Mutating a minibinder against a GIY-YIG domain protein

The starting design is a 94-residue minibinder that lies against a GIY-YIG domain-containing protein from unclassified Candidatus Omnitrophota.

Target sequence: MAISYLLEIENEREKYIKIGGLGRLKFKKGTYIYVGSAKRNLIHRIKRHLRKEKKYFWHIDYFLKEKQVKIKRVWKTSEEECQVAAFLSGYAETVERFGSSDCKCRGHLFYVNSQNLSSLLKRIKADEIQI

Starting design: HLPNAPEMTFDPEDTDFDPEKNDVLVDLGHDFDYPLGPPLRLRVRLKKPASAPATAKLENKTYKGTVPAEIDGDRAFVVLERVRRGLAVTIDLN

Predicted starting complex, target first:
């Protein structure tokens, strides 16, 4: 049984970042939400996201490696990953091609208005994980 | 064995070992960066040596399959013949 999680990420400075095979993408300053899922051992997965020193396998790794990019909070929800991503895509700018999937989601990384974030998180019944 | 296939090495910190089931999950997910096209050889480092024969289950929302996993000491190898989005690879170490 998979658990959906969200990384609340702050990017402190606008920068072009090479995201593996996706190429160079522009990241505005501000708040991002990454949606992922863990089939098991969610805490192990989160701890890996928090490390800066690691191999780059997933697109999110390239973003999180940047010095100006920090995970601020981590959330979990029982809502299905693609449904969470589809919901957020209606309220936030999708970072193109980032983490796209078979479920026809446009992507799994979103640039969000931090003033609206609390209400969006409540609507997907997200609970904060202590990091 | 595909000697010209690109190979990616996963250390235990990159995977999820279940000691009760004696299996290793490589959860590529939807976000995996496929740097080269198929075939892709996954080299999975184990916490301790394993014995052949071993198999790997390949799963996503629309696909289920089983392929052999080659064992060489504390390493397991799985070849992915196709890029499949959202793929979970579970290596059964027996």
């Amino acid at each position: 049984m998979a658990i959906s999680y969200l990384l609340e990420i702050e990017n402190e400075r606008e920068k072009y970042i090479k995201i593996g095979g996706l190429g160079r993408l522009k990241f505005k300053k501000g708040t991002y939400i990454y949606v992922g899922s863990a089939k098991r051992n969610l805490i192990h997965r989160i701890k890996r996201h928090l490390r800066k020193e690691k191999k780059y396998f997933w697109h999110i790794d390239y973003f999180l490696k940047e010095k100006q990019v920090k995970i601020k909070r981590v959330w979990k929800t029982s809502e299905e990953e693609c449904q969470v991503a589809a919901f957020l895509s209606g309220y936030a700018e999708t970072v193109e091609r980032f983490g796209s999937s078979d479920c026809k989601c446009r992507g799994h990384l979103f640039y969000v208005n931090s003033q609206n974030l609390s209400s969006l998180l409540k609507r997907i019944k997200a609970d904060e994980i202590q990091i | 064995h595909l000697p010209n296939a690109p190979e990616m090495t996963f250390d235990p910190e990159d995977t999820d070992f279940d000691p009760e089931k004696n299996d290793v999950l490589v959860d590529l997910g939807h976000d995996f960066d496929y740097p080269l096209g198929p075939p892709l050889r996954l080299r999975v480092r184990l916490k301790k040596p394993a014995s052949a024969p071993a198999t790997a289950k390949l799963e996503n929302k629309t696909y289920k399959g089983t392929v052999p996993a080659e064992i060489d000491g504390d390493r397991a190898f799985v070849v992915l013949e196709r890029v499949r989005r959202g793929l979970a690879v579970t290596i059964d170490l027996n």

The binder's acidic residues between Asp11 and Asp27 face the target's Arg40, Arg45, Arg48, Arg51 and Lys55. Binder Met8, Phe10 and Phe32 rest against target Phe57, while the binder loop from His30 to Asp33 settles around target Trp58 and His59. All structures and binding changes here are a model's predictions, not observations. Each design is made from, and compared with, the best so far, called the baseline.

Q: Is D16N predicted to help or hurt?

A: Neither. Binder Asp16 forms a salt bridge with target Arg40 and touches Asn41. The neutral Asn gives up both but still lies against Arg40 and keeps its backbone hydrogen bond there, so this charge seems dispensable. The baseline stays.

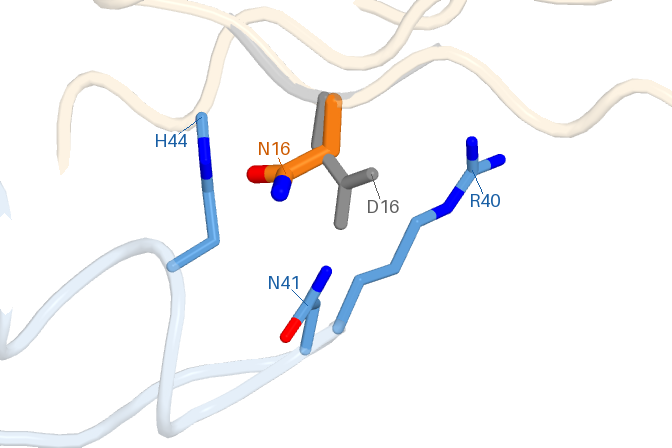
D16N beside target Arg40, Asn41 and His44, with the old side chain gray, the new one orange and target residues blue. Only one of the repeated predictions is pictured each time, with dashes for its possible hydrogen bonds; only those that persist from model to model count as bonds in the text.

Q: Does E13K/F32Y make the modelled binder stickier?

A: No, far less sticky, and the model cannot place it reliably. Lys13 puts a positive charge where Glu paired with target Arg51, and Tyr32 adds a hydroxyl to a ring lying against target Phe57 and Trp58. Repulsion, crowding or both could be responsible.

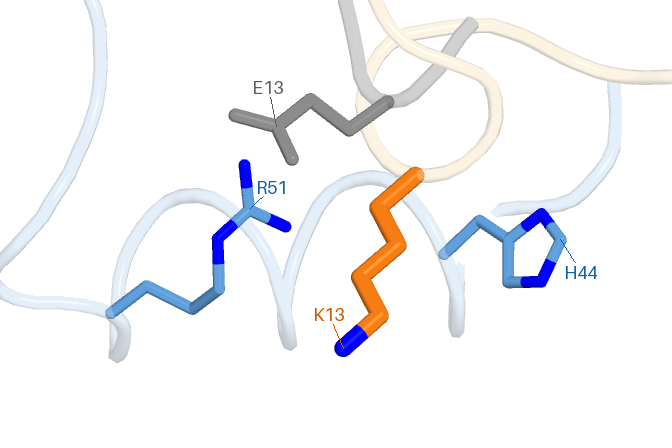
E13K with target His44 and Arg51.

Q: With D16V/D31A, does predicted binding drop?

A: Yes, steeply, leaving no trustworthy arrangement. Binder Asp31 sits among target Tyr34, Trp58, His59 and Gly99, hydrogen bonding to Tyr34 and the backbone of Ile60. Alanine's methyl cannot make those bonds, a plausible cause, though the branched Val16 may contribute.

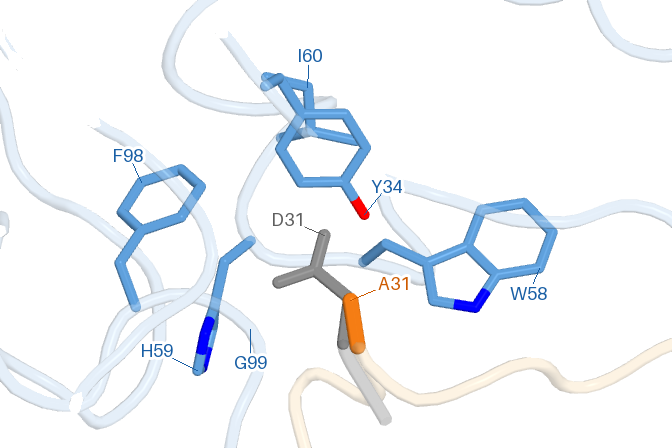
D31A with target Tyr34, Trp58, His59 and Ile60.

Q: How does E13I/D31N affect the computed favourability of binding?

A: It is essentially unaffected. Binder Ile13 loses the salt bridge to target Arg51, but lies along Arg48 and Arg51 and keeps its backbone bond to His44. Binder Asn31 retains the hydrogen bonds to target Tyr34 and the His59 backbone, losing the one to Ile60. In this combination, neither negative charge appears essential. The baseline is kept.

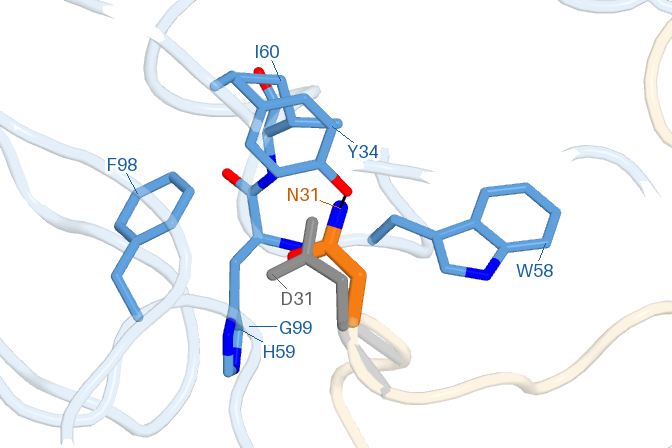
D31N with target Tyr34, Trp58, His59 and Ile60.

Q: What does D16I/H30Q do to predicted affinity?

A: It lowers it. Binder Ile16 gives up the salt bridge to target Arg40 and touches His44, while Gln30 keeps target His108 but loses Ser101. Backbone bonds from binder Thr15 to target His44 and binder Asp27 to target Trp58 also go. Since D16N sheds the same charge harmlessly, altered shape at either position is the likelier cause.

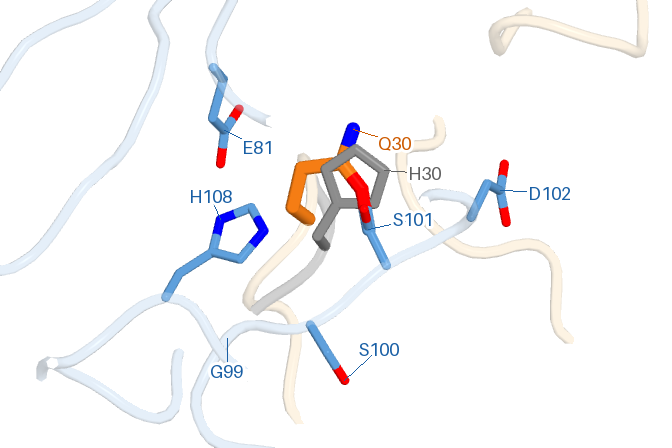
H30Q with target Ser101 and His108.

Q: Is L25K/L28V expected to help or hurt?

A: It hurts badly, and no dependable complex emerges. Binder Leu25 lies against target Lys39 and Arg40, where a lysine would probably be repelled. Binder Leu28 makes a backbone bond to target Trp58 that a branched valine might distort. The two effects cannot be separated.

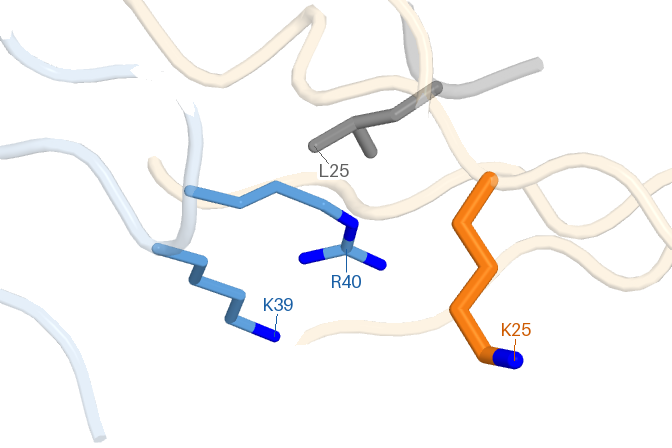
L25K with target Lys39 and Arg40.

Q: Does D33M/R85F make the binder stickier in the prediction?

A: No, less sticky. Binder Asp33 hydrogen bonds to target His59, Tyr62 and the Gly21 backbone. Methionine stays in contact with the nearby aromatic rings but loses those bonds. Binder Phe85 likewise swaps a hydrogen bond to target Ser100 for contact with Ser101 and Asp102. Together, the greasy contacts apparently fail to repay the polar ones.

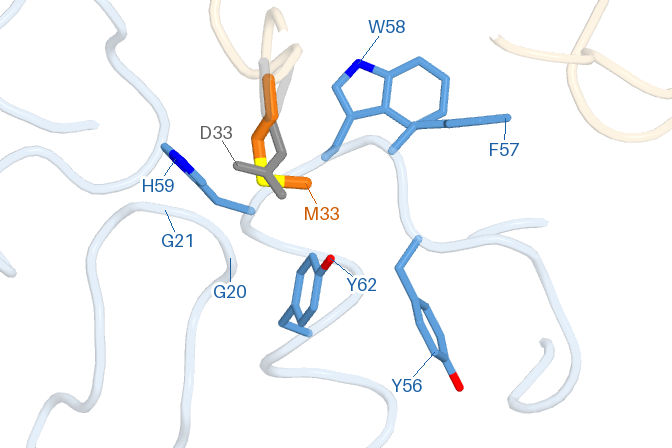
D33M with target Gly21, Phe57, His59 and Tyr62.

Q: With T15G/H30A, does modelled binding drop?

A: Yes, sharply, and the binder's placement becomes uncertain. Glycine may loosen the loop where binder Thr15 makes a backbone bond to target His44. Ala30 removes the ring that rests on target Ser101 and His108. Either could matter.

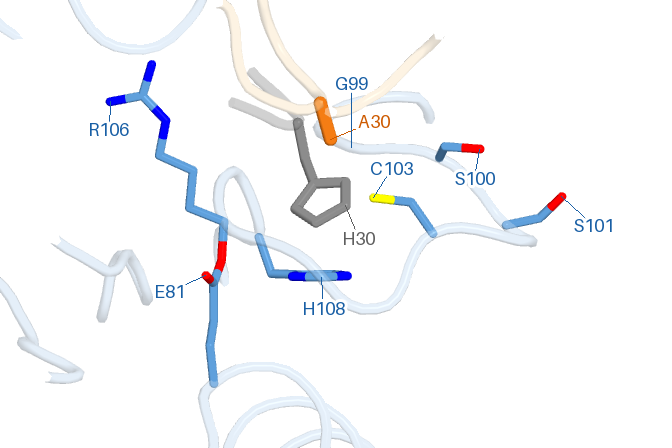
H30A with target Ser101 and His108.

Q: How is the predicted favourability of binding affected by D27S?

A: It goes down. Binder Asp27 has a salt bridge to target Arg45 and a backbone bond to Trp58, whereas the short Ser only grazes them. Binder Asp16 also loses its pairing with target Arg40. Serine seems to offer nothing in place of the lost contacts.

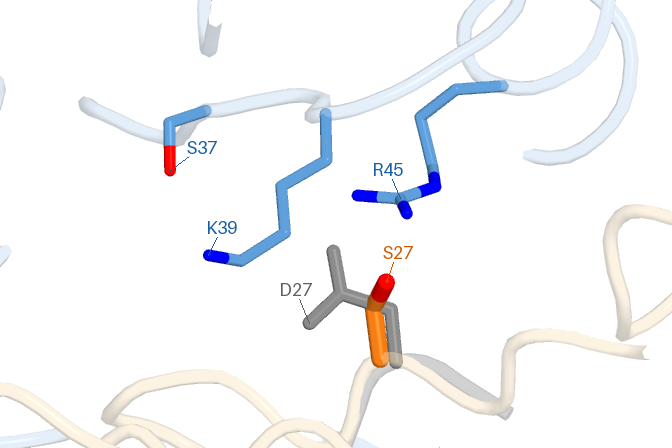
D27S with target Ser37, Lys39 and Arg45.

Q: What does D14N do to computed affinity?

A: It lowers it. Binder Asn14 still touches target Phe57, but the salt bridge to Arg48 becomes a neutral hydrogen bond. The backbone bond from binder Thr9 to target Lys55 is among the other losses. Because the shape hardly changes, the charge itself probably matters.

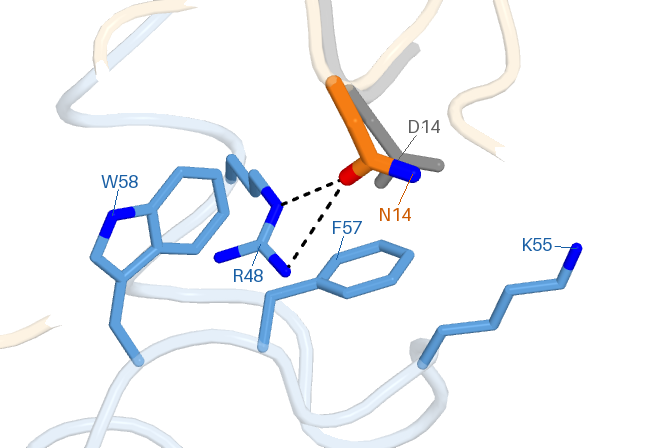
D14N with target Arg48, Lys55 and Phe57.

Q: Is D14N/D23E predicted to help or hurt?

A: It hurts greatly, with no credible binding geometry. The result is more severe than D14N alone, which implicates Glu23, at least in this pairing. Binder Asp23 forms a salt bridge with target Arg40, and a longer acid may fit poorly despite its identical charge.

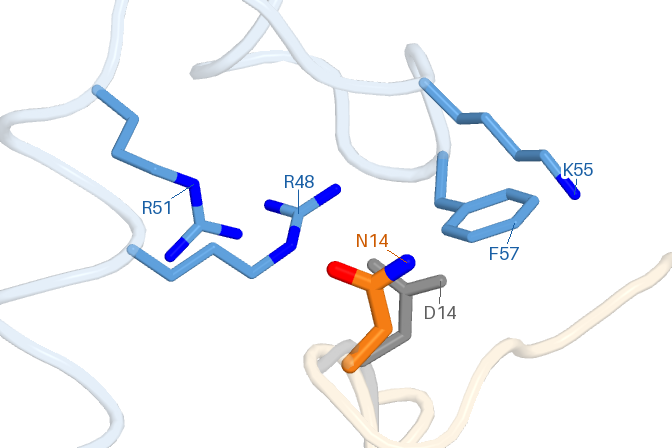
D14N, laid onto the earlier design's pose, with target Arg48, Arg51, Lys55 and Phe57.

Q: Does D27N make the modelled binder stickier?

A: No, less sticky. Although close to Asp in size, binder Asn27 merely brushes target Ser37, Lys39, Arg45 and Trp58. As with serine, both the Arg45 salt bridge and the Trp58 backbone bond disappear, suggesting that a small neutral polar group cannot hold this spot.

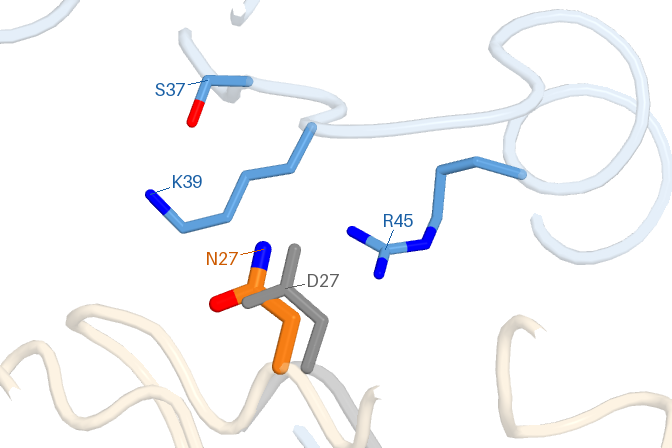
D27N with target Ser37, Lys39 and Arg45.

Q: With D16W/D31F, does predicted binding drop?

A: Yes, a long way. Binder Trp16 spreads over target Arg40, Asn41 and His44 but loses both the backbone bond and the salt bridge to Arg40. Binder Phe31 keeps its backbone bond to target His59, yet lies against Phe98 and abandons Tyr34 and Ile60. The ring is probably ill suited to that polar niche, though Trp16 may share the blame.

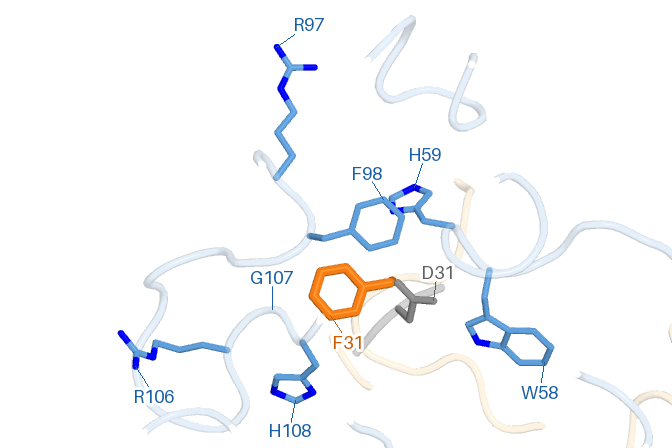
D31F with target Trp58, His59 and Phe98.

Q: How does E13Q/F32Q affect the computed favourability of binding?

A: It goes down. Binder Gln13 still touches target Arg51 but loses that salt bridge and the backbone bond to His44. Binder Gln32 only skims target Phe57 and Trp58. The Ile13 design manages without the salt bridge, so the missing aromatic contact or backbone bond is more suspect.

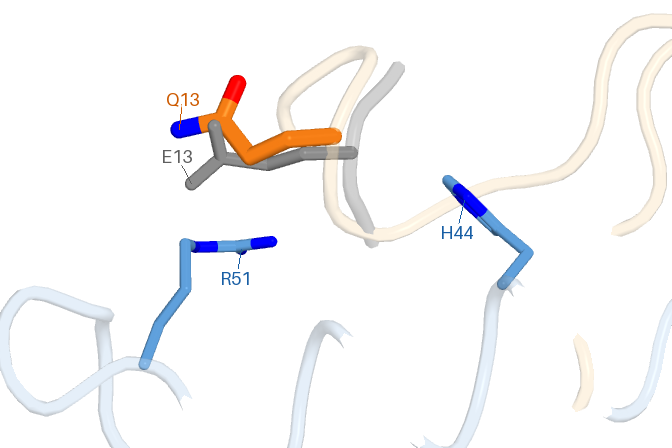
E13Q with target His44 and Arg51.

Q: What does V24F/D27I do to predicted affinity?

A: Nothing meaningful, so the baseline stands. Binder Phe24 makes no lasting target contact. Binder Ile27 loses the salt bridge to target Arg45 but, unlike Ser or Asn, keeps the backbone bond to Trp58 and leans on Lys39. Meanwhile binder Asp16 switches from target Arg40 to Arg45. These contacts may compensate for the missing charge, though a role for Phe24 cannot be excluded.

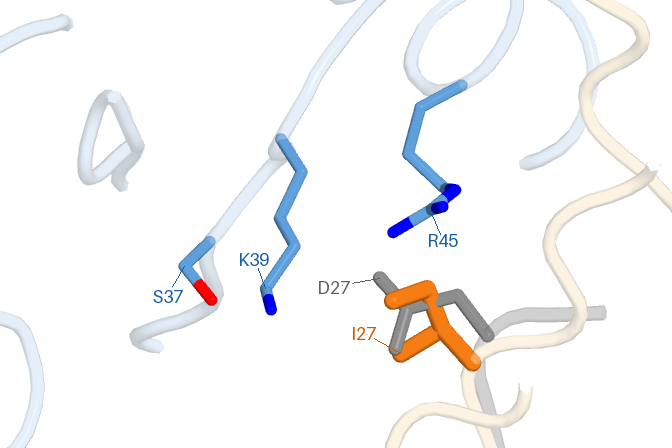
D27I with target Ser37, Lys39 and Arg45.

Q: Is V89I/D92N expected to help or hurt?

A: It helps, and this design becomes the baseline. Both positions lie in one binder strand and have no steady target contact before or after. Binder Asp27 gains contact with target Lys39, while binder Asp16 and His30 slip from target Asn41 and Ser101. These shifts do not clearly explain the gain, and neither mutation can be credited alone.

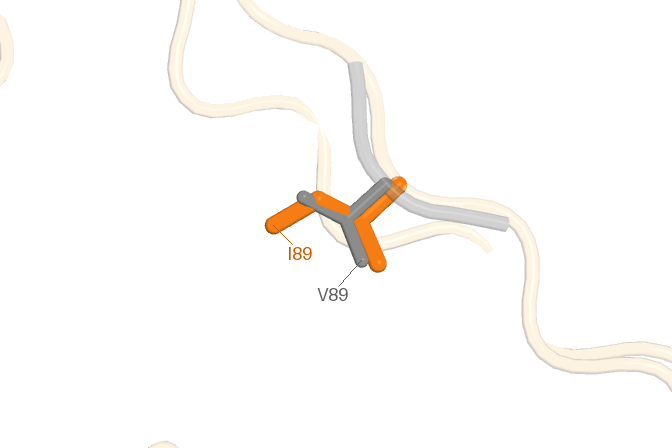
V89I, with no target residue close enough to be drawn.

Q: Does P68R make the binder stickier in the prediction?

A: Yes, stickier, and it joins V89I/D92N in the baseline. Neither Pro nor Arg at this binder strand position holds on to the target. Binder Asp27 gains a salt bridge with target Lys39, while binder Lys21 is no longer near the like charge of target Arg40, and binder Asp16 stops pairing with that arginine. Proline often suits strands poorly, so its removal may help indirectly.

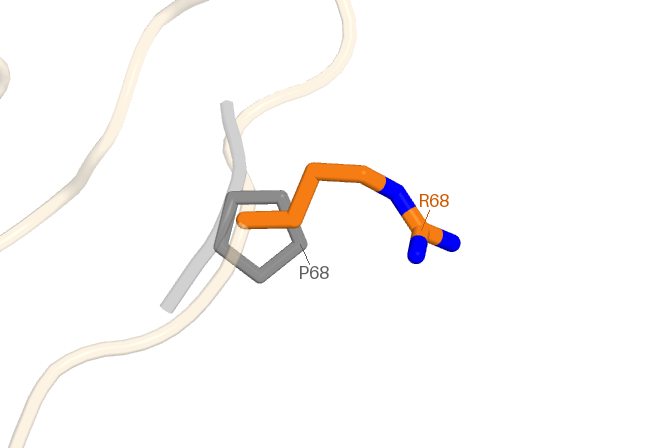
P68R, with no target residue close enough to be drawn.

Q: With A88Y, does modelled binding drop?

A: Yes, heavily. Binder Tyr88 touches target Lys39 as Ala does, but binder Asp27 loses its hold on that lysine and binder Lys61 loses its salt bridge to target Glu80. Binder Lys21 again nears target Arg40. New salt bridges from binder Asp18 to target Arg40 and binder Glu59 to target Lys39 do not compensate. The large ring probably crowds this site.

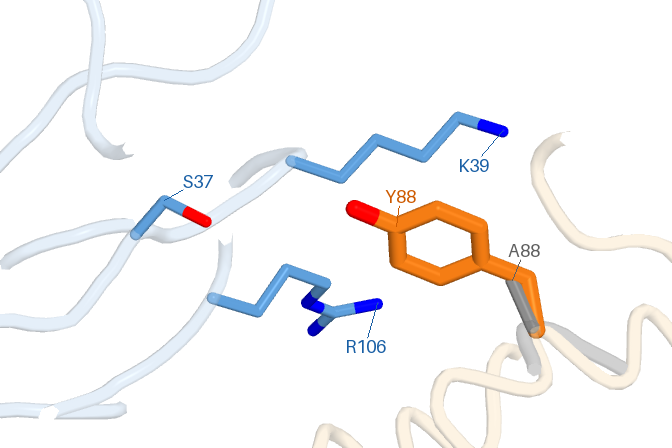
A88Y with target Ser37, Lys39 and Arg106.

Q: How is the predicted favourability of binding affected by L28A?

A: It falls greatly, and the model finds no convincing fit. Binder Leu28 bonds to target Trp58 through its backbone, which alanine also has, so that contact alone does not explain the loss. The leucine side chain may brace the loop, which would also fit the L25K/L28V result.

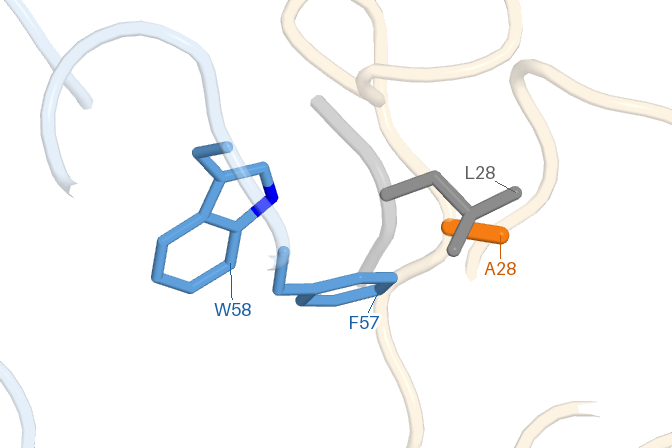
L28A with target Phe57 and Trp58.

The best design overall is P68R/V89I/D92N. It is predicted to bind far better than the start, with a confidently modelled interface, although none of its mutated residues steadily touches the target.

Final design: HLPNAPEMTFDPEDTDFDPEKNDVLVDLGHDFDYPLGPPLRLRVRLKKPASAPATAKLENKTYKGTVRAEIDGDRAFVVLERVRRGLAITINLN

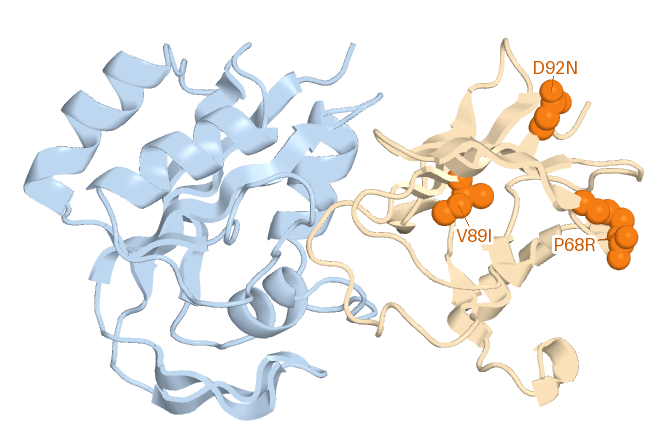
The whole final complex, with the target pale blue, the binder pale orange and the side chains that differ from the start as orange spheres.

Against this target, the predictions favor an acidic face for its basic residues, beside a loop fitted around its Phe57, Trp58 and His59. Single mutations give the firmest guidance on the binder: Asp at 14 for target Arg48, Leu at 28, and a small Ala rather than Tyr at 88. Position 27 does well with Asp facing target Lys39 and Arg45. Ile is tolerated there alongside V24F, but Ser and Asn are disfavored. Binder positions 13 and 16 can spare their charge in designs that keep their backbone bonds.

Paired mutations suggest, less firmly, keeping binder Asp23 and Leu25 by target Arg40, Thr15 and His30 as they are, a small hydrogen-bonding Asp or Asn at 31, Phe at 32 and Asp at 33. The predictions argue against placing lysines opposite the target's basic residues, or trading the loop's hydrogen bonds for greasy bulk. They favor preserving the contact face and exploring the strands away from it.